User: The target is a bacterial DUF2190 domain-containing protein: MQPLNKNYVAEDATAQYLIAKAGTTNEKTLKSDAAAVNQLGVICQPGTVAIGDRTDITILGEAEVLCAGNIDAGKSFTSDGAGKAVAANAGERATGIVLEAGAATRIVRCLVIPHTA

The starting nanobody, numbered sequentially along its chain, is: QVQLVESGGGSVQAGGSLRLSCAASGSISSFDMLGWYRQAPGKQRELVAAILIRDRLFYADFVKGRFTISRDNAKNTVYLQMNSLKPEDTAVYYCKAAKLAENDSSPFQEYWGQGTQVTVSS

Modelled complex:
């Protein structure tokens, strides 16, 4: 599945596989914090992203996300405080769903499809 | 502003079929995502099926070929054909549409219906 990617300017340091949220102005992004309501998607730029660099974010479609804990396959994921995926609780803003079981330090396939869990 | 209204829900016996409809008050051809979610009591909302960019279809694993999402752009309607229904399919089903927003604070403008109840008895 070809994803929809969008380019943003990073306002803090981030990296591939981390969840991003909207930054302070148009076309800016920040690494997401816990269950942020303004989650955008997952960084797909290879490697690390420095402050002020441009990065691609997958905002809809298939991606890979770094997990911070256990997430059953098919469940909604949201961000922890460091932009890593954790299971979303009901009512939390989710970046998408995982397509395979997540666990701490694991990078898993996901579908980026922003929604409230 | 687009309004979404679901219909076609109801009660059926296990093994039965229902066809859900989601009528939009405006054109659906410009949306980047059309989909169905469901929420059972005490559970979080979960994605059932979606039509994504370039008409790519996604189905949750629990669907296992039993449901089919489709759309009719001329009628501005999204459908979910539900066959071989099971008691665990009992939930409120919600239609969702989303398109790219004009600003980047939220990349999508989202529209949700009020939901339609599906009840599957054993």
């Amino acid at each position: 599945m070809q994803p929809l990617n969008k380019n943003y300017v990073a306002e803090d340091a981030t990296a591939q596989y981390l969840i991003a949220k909207a930054g302070t102005t148009n076309e800016k992004t920040l690494k997401s914090d816990a269950a942020a309501v303004n989650q955008l998607g997952v960084i797909c730029q290879p490697g690390t992203v420095a402050i002020g660099d441009r990065t691609d974010i997958t905002i809809l479609g298939e991606a890979e996300v770094l997990c911070a804990g256990n997430i059953d396959a098919g469940k909604s994921f949201t961000s922890d405080g460091a932009g890593k995926a954790v299971a979303a609780n009901a009512g939390e803003r989710a970046t998408g769903i995982v397509l395979e079981a997540g666990a701490a330090t694991r990078i898993v396939r996901c579908l980026v499809i922003p929604h409230t869990a | 502003q687009v309004q979404l209204v679901e219909s076609g829900g109801g009660s059926v016996q296990a093994g039965g079929s229902l066809r859900l409809s989601c009528a939009a008050s405006g054109s659906i051809s410009s949306f980047d995502m059309l989909g169905w979610y469901r929420q059972a009591p005490g559970k979080q909302r979960e994605l059932v099926a979606a039509i994504l960019i370039r008409d790519r279809l996604f189905y949750a694993d629990f669907v296992k070929g039993r449901f089919t999402i489709s759309r009719d752009n001329a009628k501005n309607t999204v459908y979910l054909q539900m066959n071989s229904l099971k008691p665990e399919d009992t939930a409120v089903y919600y239609c969702k549409a989303a398109k790219l927003a004009e600003n980047d604070s939220s990349p999508f403008q989202e529209y949700w219906g009020q939901g339609t109840q599906v009840t599957v008895s054993s």

Advisor: All structures and binding changes here are computed rather than measured, and reflect how a prediction model rates each variant's interface.

User: Is the binder worse after E to D at position 110?

Advisor: Yes, it is predicted to bind far worse. In CDR3, E110 forms a salt bridge with the target's R93, whereas the variant has no reliable pose. Aspartate keeps the charge but may be too short to reach, with little nonpolar surface to compensate. The starting design remains the current lead.

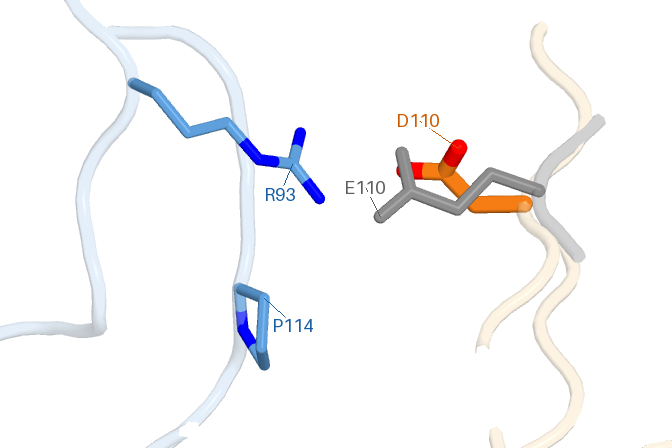
E to D at position 110 beside the target's R93 and P114, with the old side chain gray, the new one orange and target residues blue. Throughout, dashed lines are the polar contacts of just the one model drawn; the discussion ignores those that don't recur across predictions.

User: Characterise the effect of R to L at position 54.

Advisor: Strongly unfavourable: predicted binding suffers and the pose becomes uncertain. R54, in CDR2, only grazes the target's Q2, so its contacts don't explain the loss.

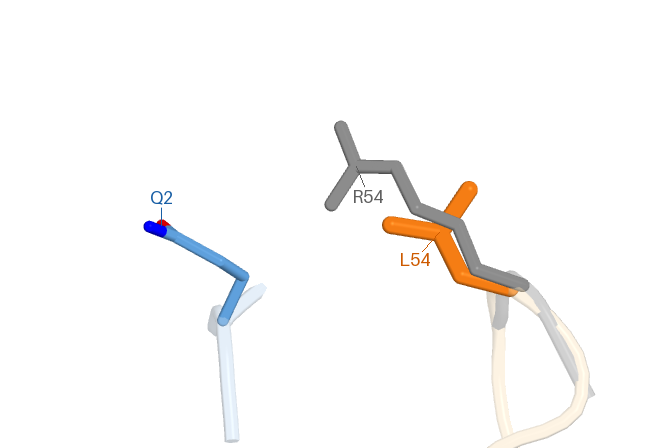
R to L at position 54, with the target's Q2.

User: Imagine D to N at position 32, N to D at 103 and D to G at 104. How would affinity compare with the current lead's?

Advisor: Predicted affinity is much lower, with no dependable pose. The binder's D32 and N103 hardly meet the target, but D104 forms a salt bridge with target K6, rests against Y8 and hydrogen-bonds to N26 and E27. Glycine has no side chain to offer there, though any of the edits could be responsible.

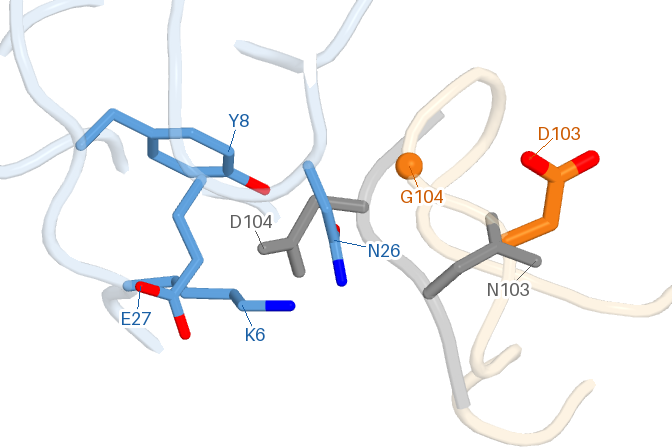
N to D at position 103 and D to G at 104, with the target's K6, Y8, N26 and E27.

User: Evaluate L to M at position 52: better, worse or equivalent?

Advisor: A much worse binder, by prediction. L52, in CDR2, nestles against the target's M1 and L60, and the methionine variant cannot be placed with confidence. Both are hydrophobic, so leucine's compact, branched shape probably matters.

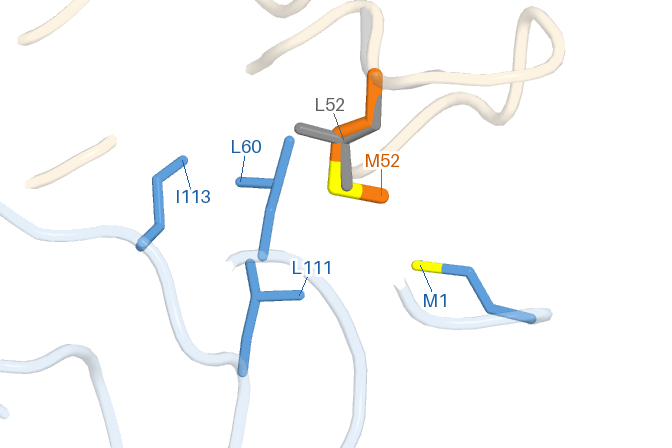
L to M at position 52, with the target's M1, L60, L111 and I113.

User: Does L to I at position 100 make a worse binder?

Advisor: Yes, modelled binding falls sharply. L100, in CDR3, lies against the target's L4, while isoleucine yields no trustworthy pose. Branching nearer the backbone may disturb that fit or the loop's shape.

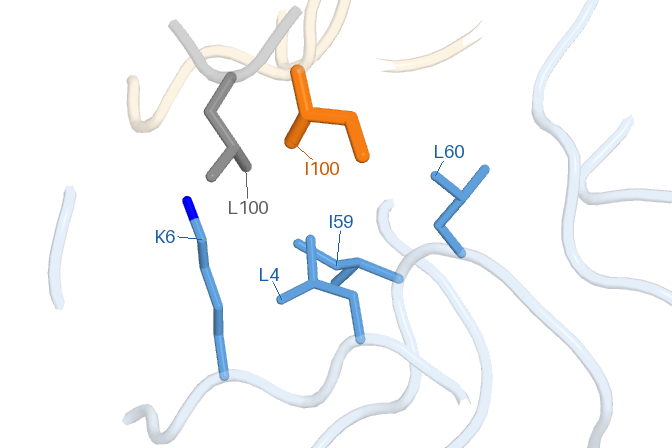
L to I at position 100, with the target's L4, K6, I59 and L60.

User: What is the effect of L to F at position 52?

Advisor: Very unfavourable in the prediction, again without a settled pose. A rigid ring may crowd the space leucine fills beside the target's M1 and L60. Together with methionine, this suggests that hydrophobicity alone is not enough.

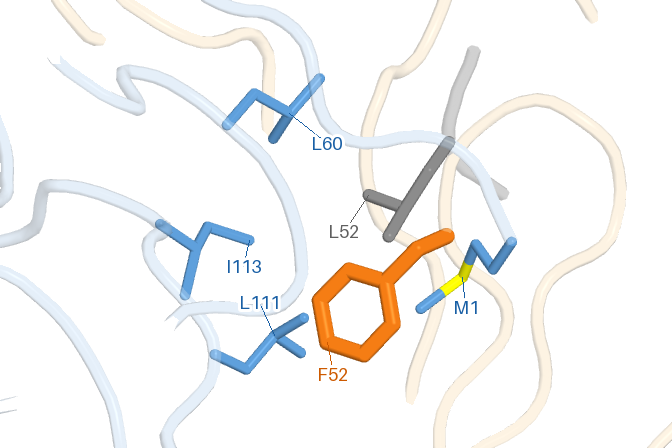
L to F at position 52, with the target's M1, L60, L111 and I113.

User: Suppose we combine D to N at position 32, D to P at 104 and E to K at 110. How does affinity compare?

Advisor: It is expected to be far lower, and the pose is unresolved. The binder gives up the acids that pair with the target's K6 and R93. Lysine might also repel R93 and proline might constrain CDR3, but their effects can't be separated.

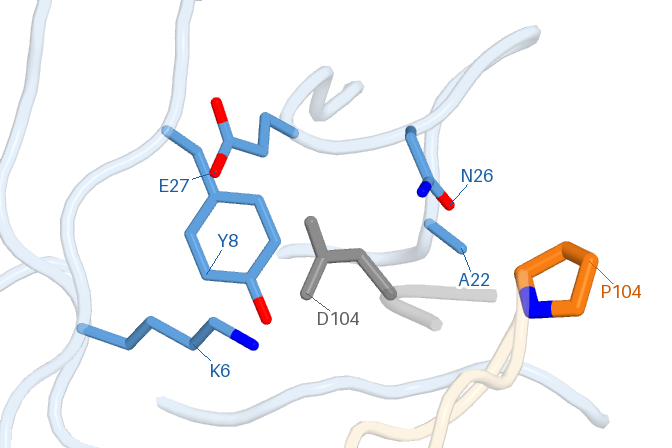
D to P at position 104, with the target's K6, Y8, N26 and E27.

User: Better, worse or equivalent: I to Y at position 53, F to W at 108 and E to Y at 110?

Advisor: Predicted to be far worse, with no convincing pose. The binder's I53 touches target L4, F108 sits on L4, I59 and L60, and E110 pairs with R93. Larger rings may overfill these sites, though no single edit can be blamed.

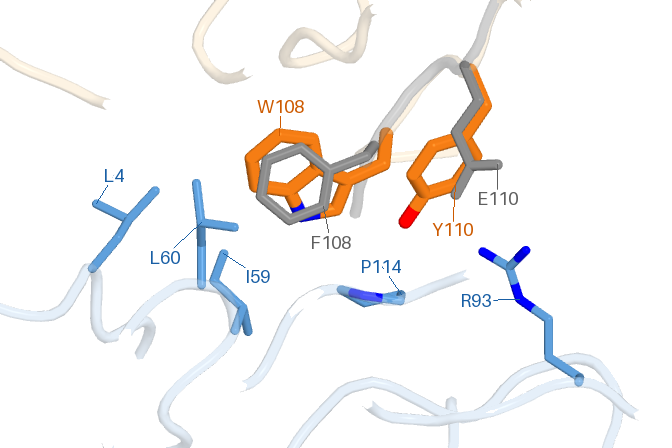
F to W at position 108 and E to Y at 110, with the target's L4, I59, L60, R93 and P114.

User: Is the binder worse after R to Y at position 56?

Advisor: No, it is predicted to bind far better. In CDR2, R56 leans on the target's M1. Tyrosine keeps that contact and adds a hydrogen bond to target E62, probably because its stiff ring presents the hydroxyl well. Elsewhere, binder P107 gains target I59 and binder L52 loses target L60. This becomes the current lead.

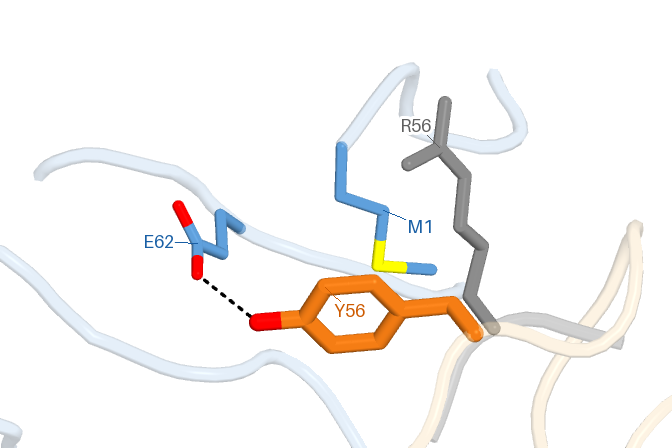
R to Y at position 56, with the target's M1 and E62.

User: Characterise L to V at position 52, Y to P at 56 and P to L at 107 together.

Advisor: Highly unfavourable for computed binding, with no firm pose. The edits shorten a side chain touching target M1, remove the hydrogen bond to E62, and replace the proline lying on L40 and I59. Each could contribute.

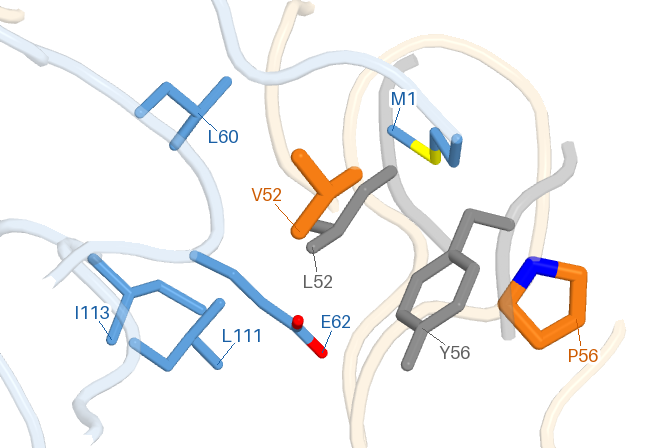
L to V at position 52 and Y to P at 56, with the target's M1, L60 and E62.

User: Imagine a version differing from the current lead only by D to E at position 104. How would its affinity compare?

Advisor: Predicted affinity is roughly unchanged. E104 loses aspartate's salt bridge with target K6 and its contacts with N26 and E27, and merely brushes A22 and G23. It also escapes the like charge of E27, which may offset the loss. The edit is not kept.

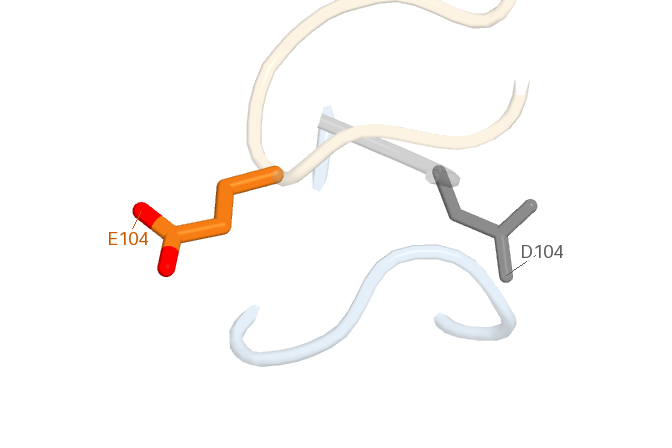
D to E at position 104.

User: Evaluate D to N at position 32, D to E at 104 and S to G at 106.

Advisor: A better binder in the model. E104 now forms the salt bridge with target K6, without sitting close to E27. G106 makes a backbone hydrogen bond to target Y8, where serine had no stable contact, while N32 in CDR1 only skims L4 and L60. CDR2 also gains contacts with target Q2, P3 and L60, though binder L100 and P107 lose some packing.

Glycine may let CDR3 settle differently, but neither it nor N32 is tested alone. All three edits enter the current lead.

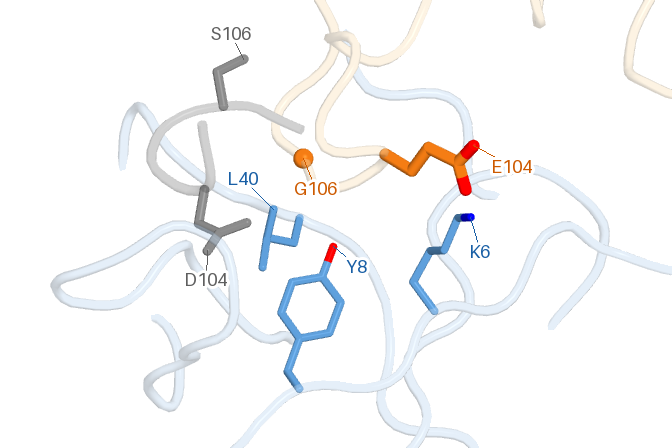
D to E at position 104 and S to G at 106, with the target's K6, Y8 and L40.

User: Does M to A at position 33 leave a worse binder?

Advisor: No, predicted binding improves. M33, in CDR1, touches the target's L60 and I113, and alanine keeps only L60. However, binder L100 shifts from target I59 to K6, and binder N103 and S105 gain backbone hydrogen bonds to target N26, while CDR2 lets go of target Q2 and P3. The smaller side chain may give CDR3 room to seat itself. This is now the current lead.

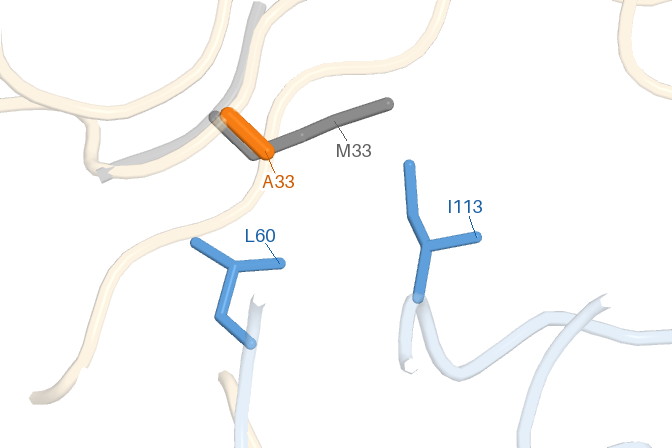
M to A at position 33, with the target's L60 and I113.

User: What is the effect of F to V at position 58, F to Y at 108 and E to M at 110?

Advisor: Severely unfavourable, as modelled, and the pose is in doubt. The binder's F58 covers target I97, L99 and L111, while F108 covers I59, L60 and P114. Shrinking one ring, adding a hydroxyl to the other or losing the salt bridge to R93 might each contribute.

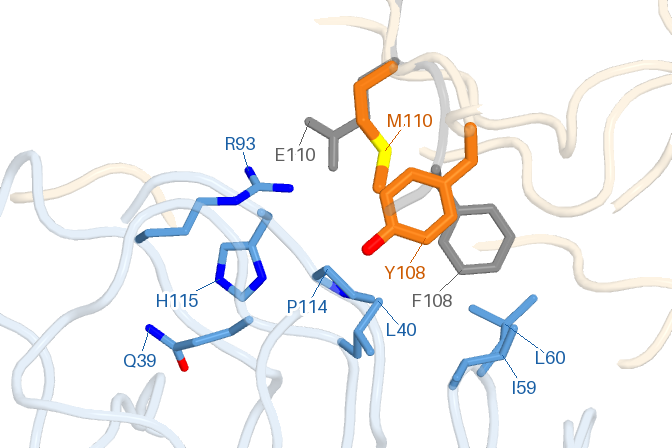
F to Y at position 108 and E to M at 110, with the target's I59, L60, R93 and P114.

User: How would affinity compare with only Y to I at position 56?

Advisor: It is predicted to be much lower. Isoleucine still touches the target's M1 but cannot hydrogen-bond to E62. Binder N103 and S105 also lose their backbone bonds to target N26 and Y8 respectively, although binder L100 regains target I59. Arginine and isoleucine both reach M1, so tyrosine's advantage likely comes from its ring and its bond to E62.

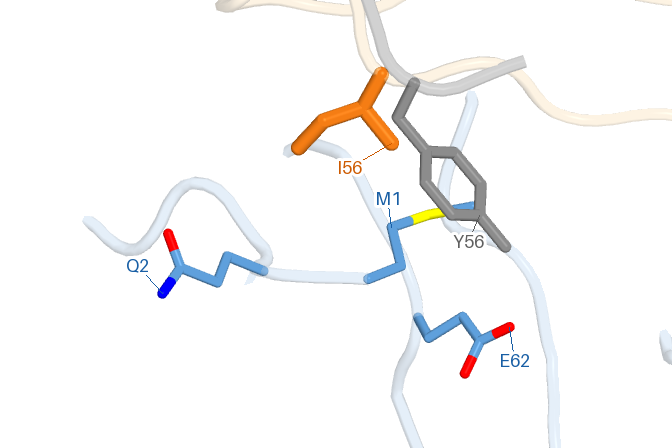
Y to I at position 56, with the target's M1, Q2 and E62.

User: Evaluate S to T at position 105.

Advisor: Equivalent, by prediction. Like serine, threonine lies against the target's Y8 and E27 and hydrogen-bonds to Y8 and N26. Some backbone bonding to N26 and E27 goes, as does binder L100's contact with target K6. The shared hydroxyl seems to preserve enough, and the current lead keeps serine.

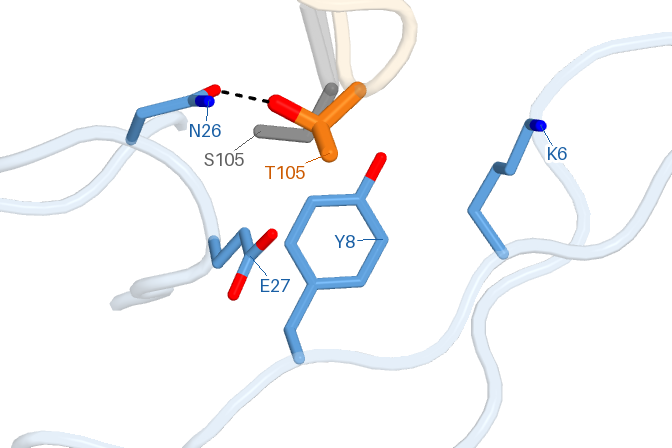
S to T at position 105, with the target's K6, Y8, N26 and E27.

User: Is the binder worse after L to W at position 52, Y to W at 56 and F to V at 108?

Advisor: Yes, far worse in the prediction, with no credible pose. Two tryptophans may crowd the target's M1, and valine probably covers less of I59, L60 and P114 than phenylalanine does. The individual costs are unknown.

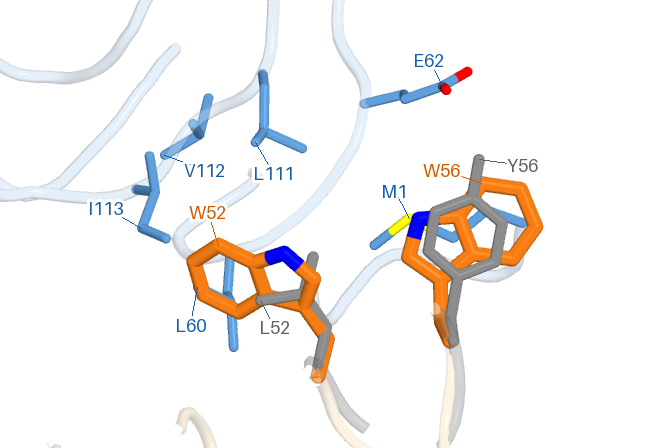
L to W at position 52 and Y to W at 56, with the target's M1, L60 and E62.

User: Characterise I to N at position 53, R to G at 54 and F to M at 58.

Advisor: Predicted binding suffers greatly. N53 only grazes the target's L4, where isoleucine sat firmly, and G54 loses arginine's faint contact with Q2. M58 holds target L111 but not I97 or L99. Thinner hydrophobic packing across CDR2 is a plausible shared cause.

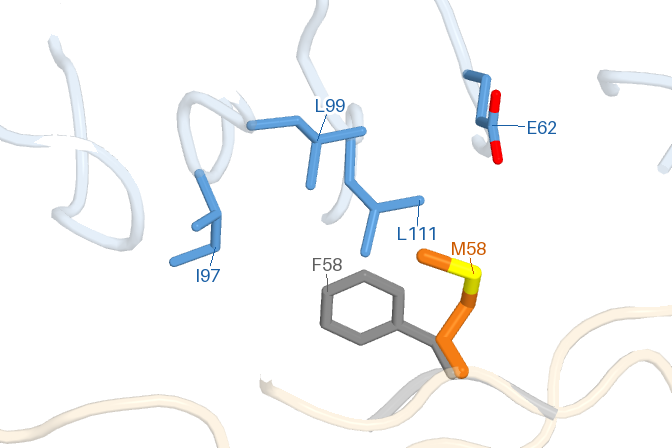
F to M at position 58, with the target's I97, L99 and L111.

User: Imagine only E to L at position 110. How would affinity compare?

Advisor: Expected affinity is comparable. Leucine trades the salt bridge for packing against the target's R93, P114 and H115. Other contacts shuffle too: binder E46 pairs with target K75, while binder Q44 and L47 release target A88 and I113. The charge at 110 thus appears dispensable here when nonpolar contact replaces it, something aspartate could hardly supply in the starting design. The current lead keeps glutamate.

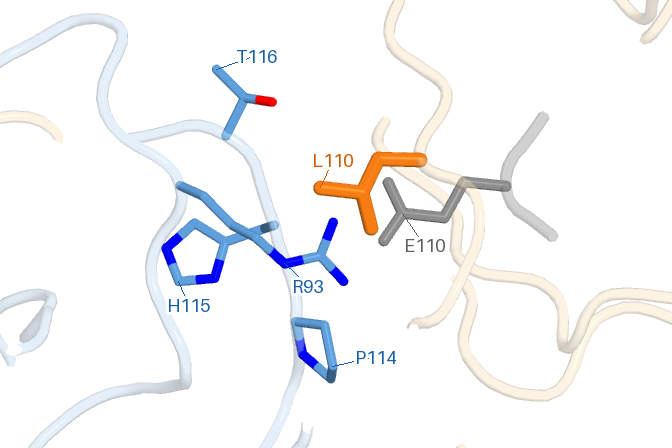
E to L at position 110, with the target's R93, P114 and H115.

User: Which design is best overall, and what does this target want?

Advisor: The best carries D to N at position 32, M to A at 33, R to Y at 56, D to E at 104 and S to G at 106. It has a confidently modelled interface and is predicted to bind far better than the start: QVQLVESGGGSVQAGGSLRLSCAASGSISSFNALGWYRQAPGKQRELVAAILIRDYLFYADFVKGRFTISRDNAKNTVYLQMNSLKPEDTAVYYCKAAKLAENESGPFQEYWGQGTQVTVSS

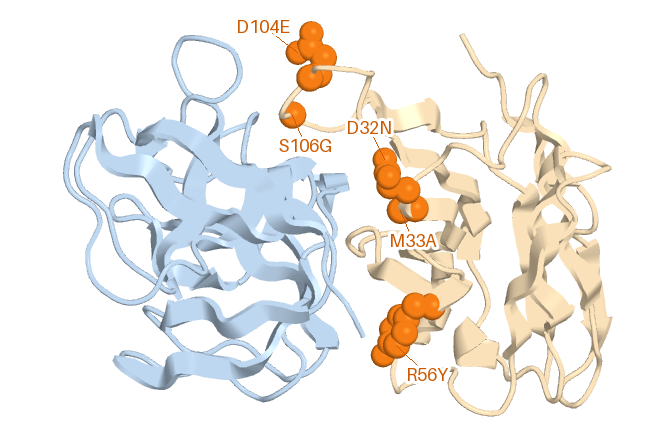
The final complex, with the target pale blue, the binder pale orange and side chains that differ from the start as orange spheres.

The predictions favour closely fitted hydrophobic side chains. In CDR2, that means leucine at 52 on target M1 and L60, isoleucine at 53 on L4, and phenylalanine at 58 on I97, L99 and L111. In CDR3, it means leucine at 100 and phenylalanine at 108, the latter on target I59, L60 and P114. Support for 53, 58 and 108 comes only from combined edits.

They also favour tyrosine at 56, bridging target M1 and E62, and a small alanine at 33. Position 105 takes serine or threonine against target Y8, N26 and E27, supported by glutamate at 104 and glycine at 106 introduced together with asparagine at 32. Position 110 takes glutamate or leucine beside target R93.

Avoid methionine or phenylalanine at 52, leucine at 54, isoleucine at 56 or 100, and aspartate at 110: each alone brings a large predicted loss, even where the substitution looks conservative.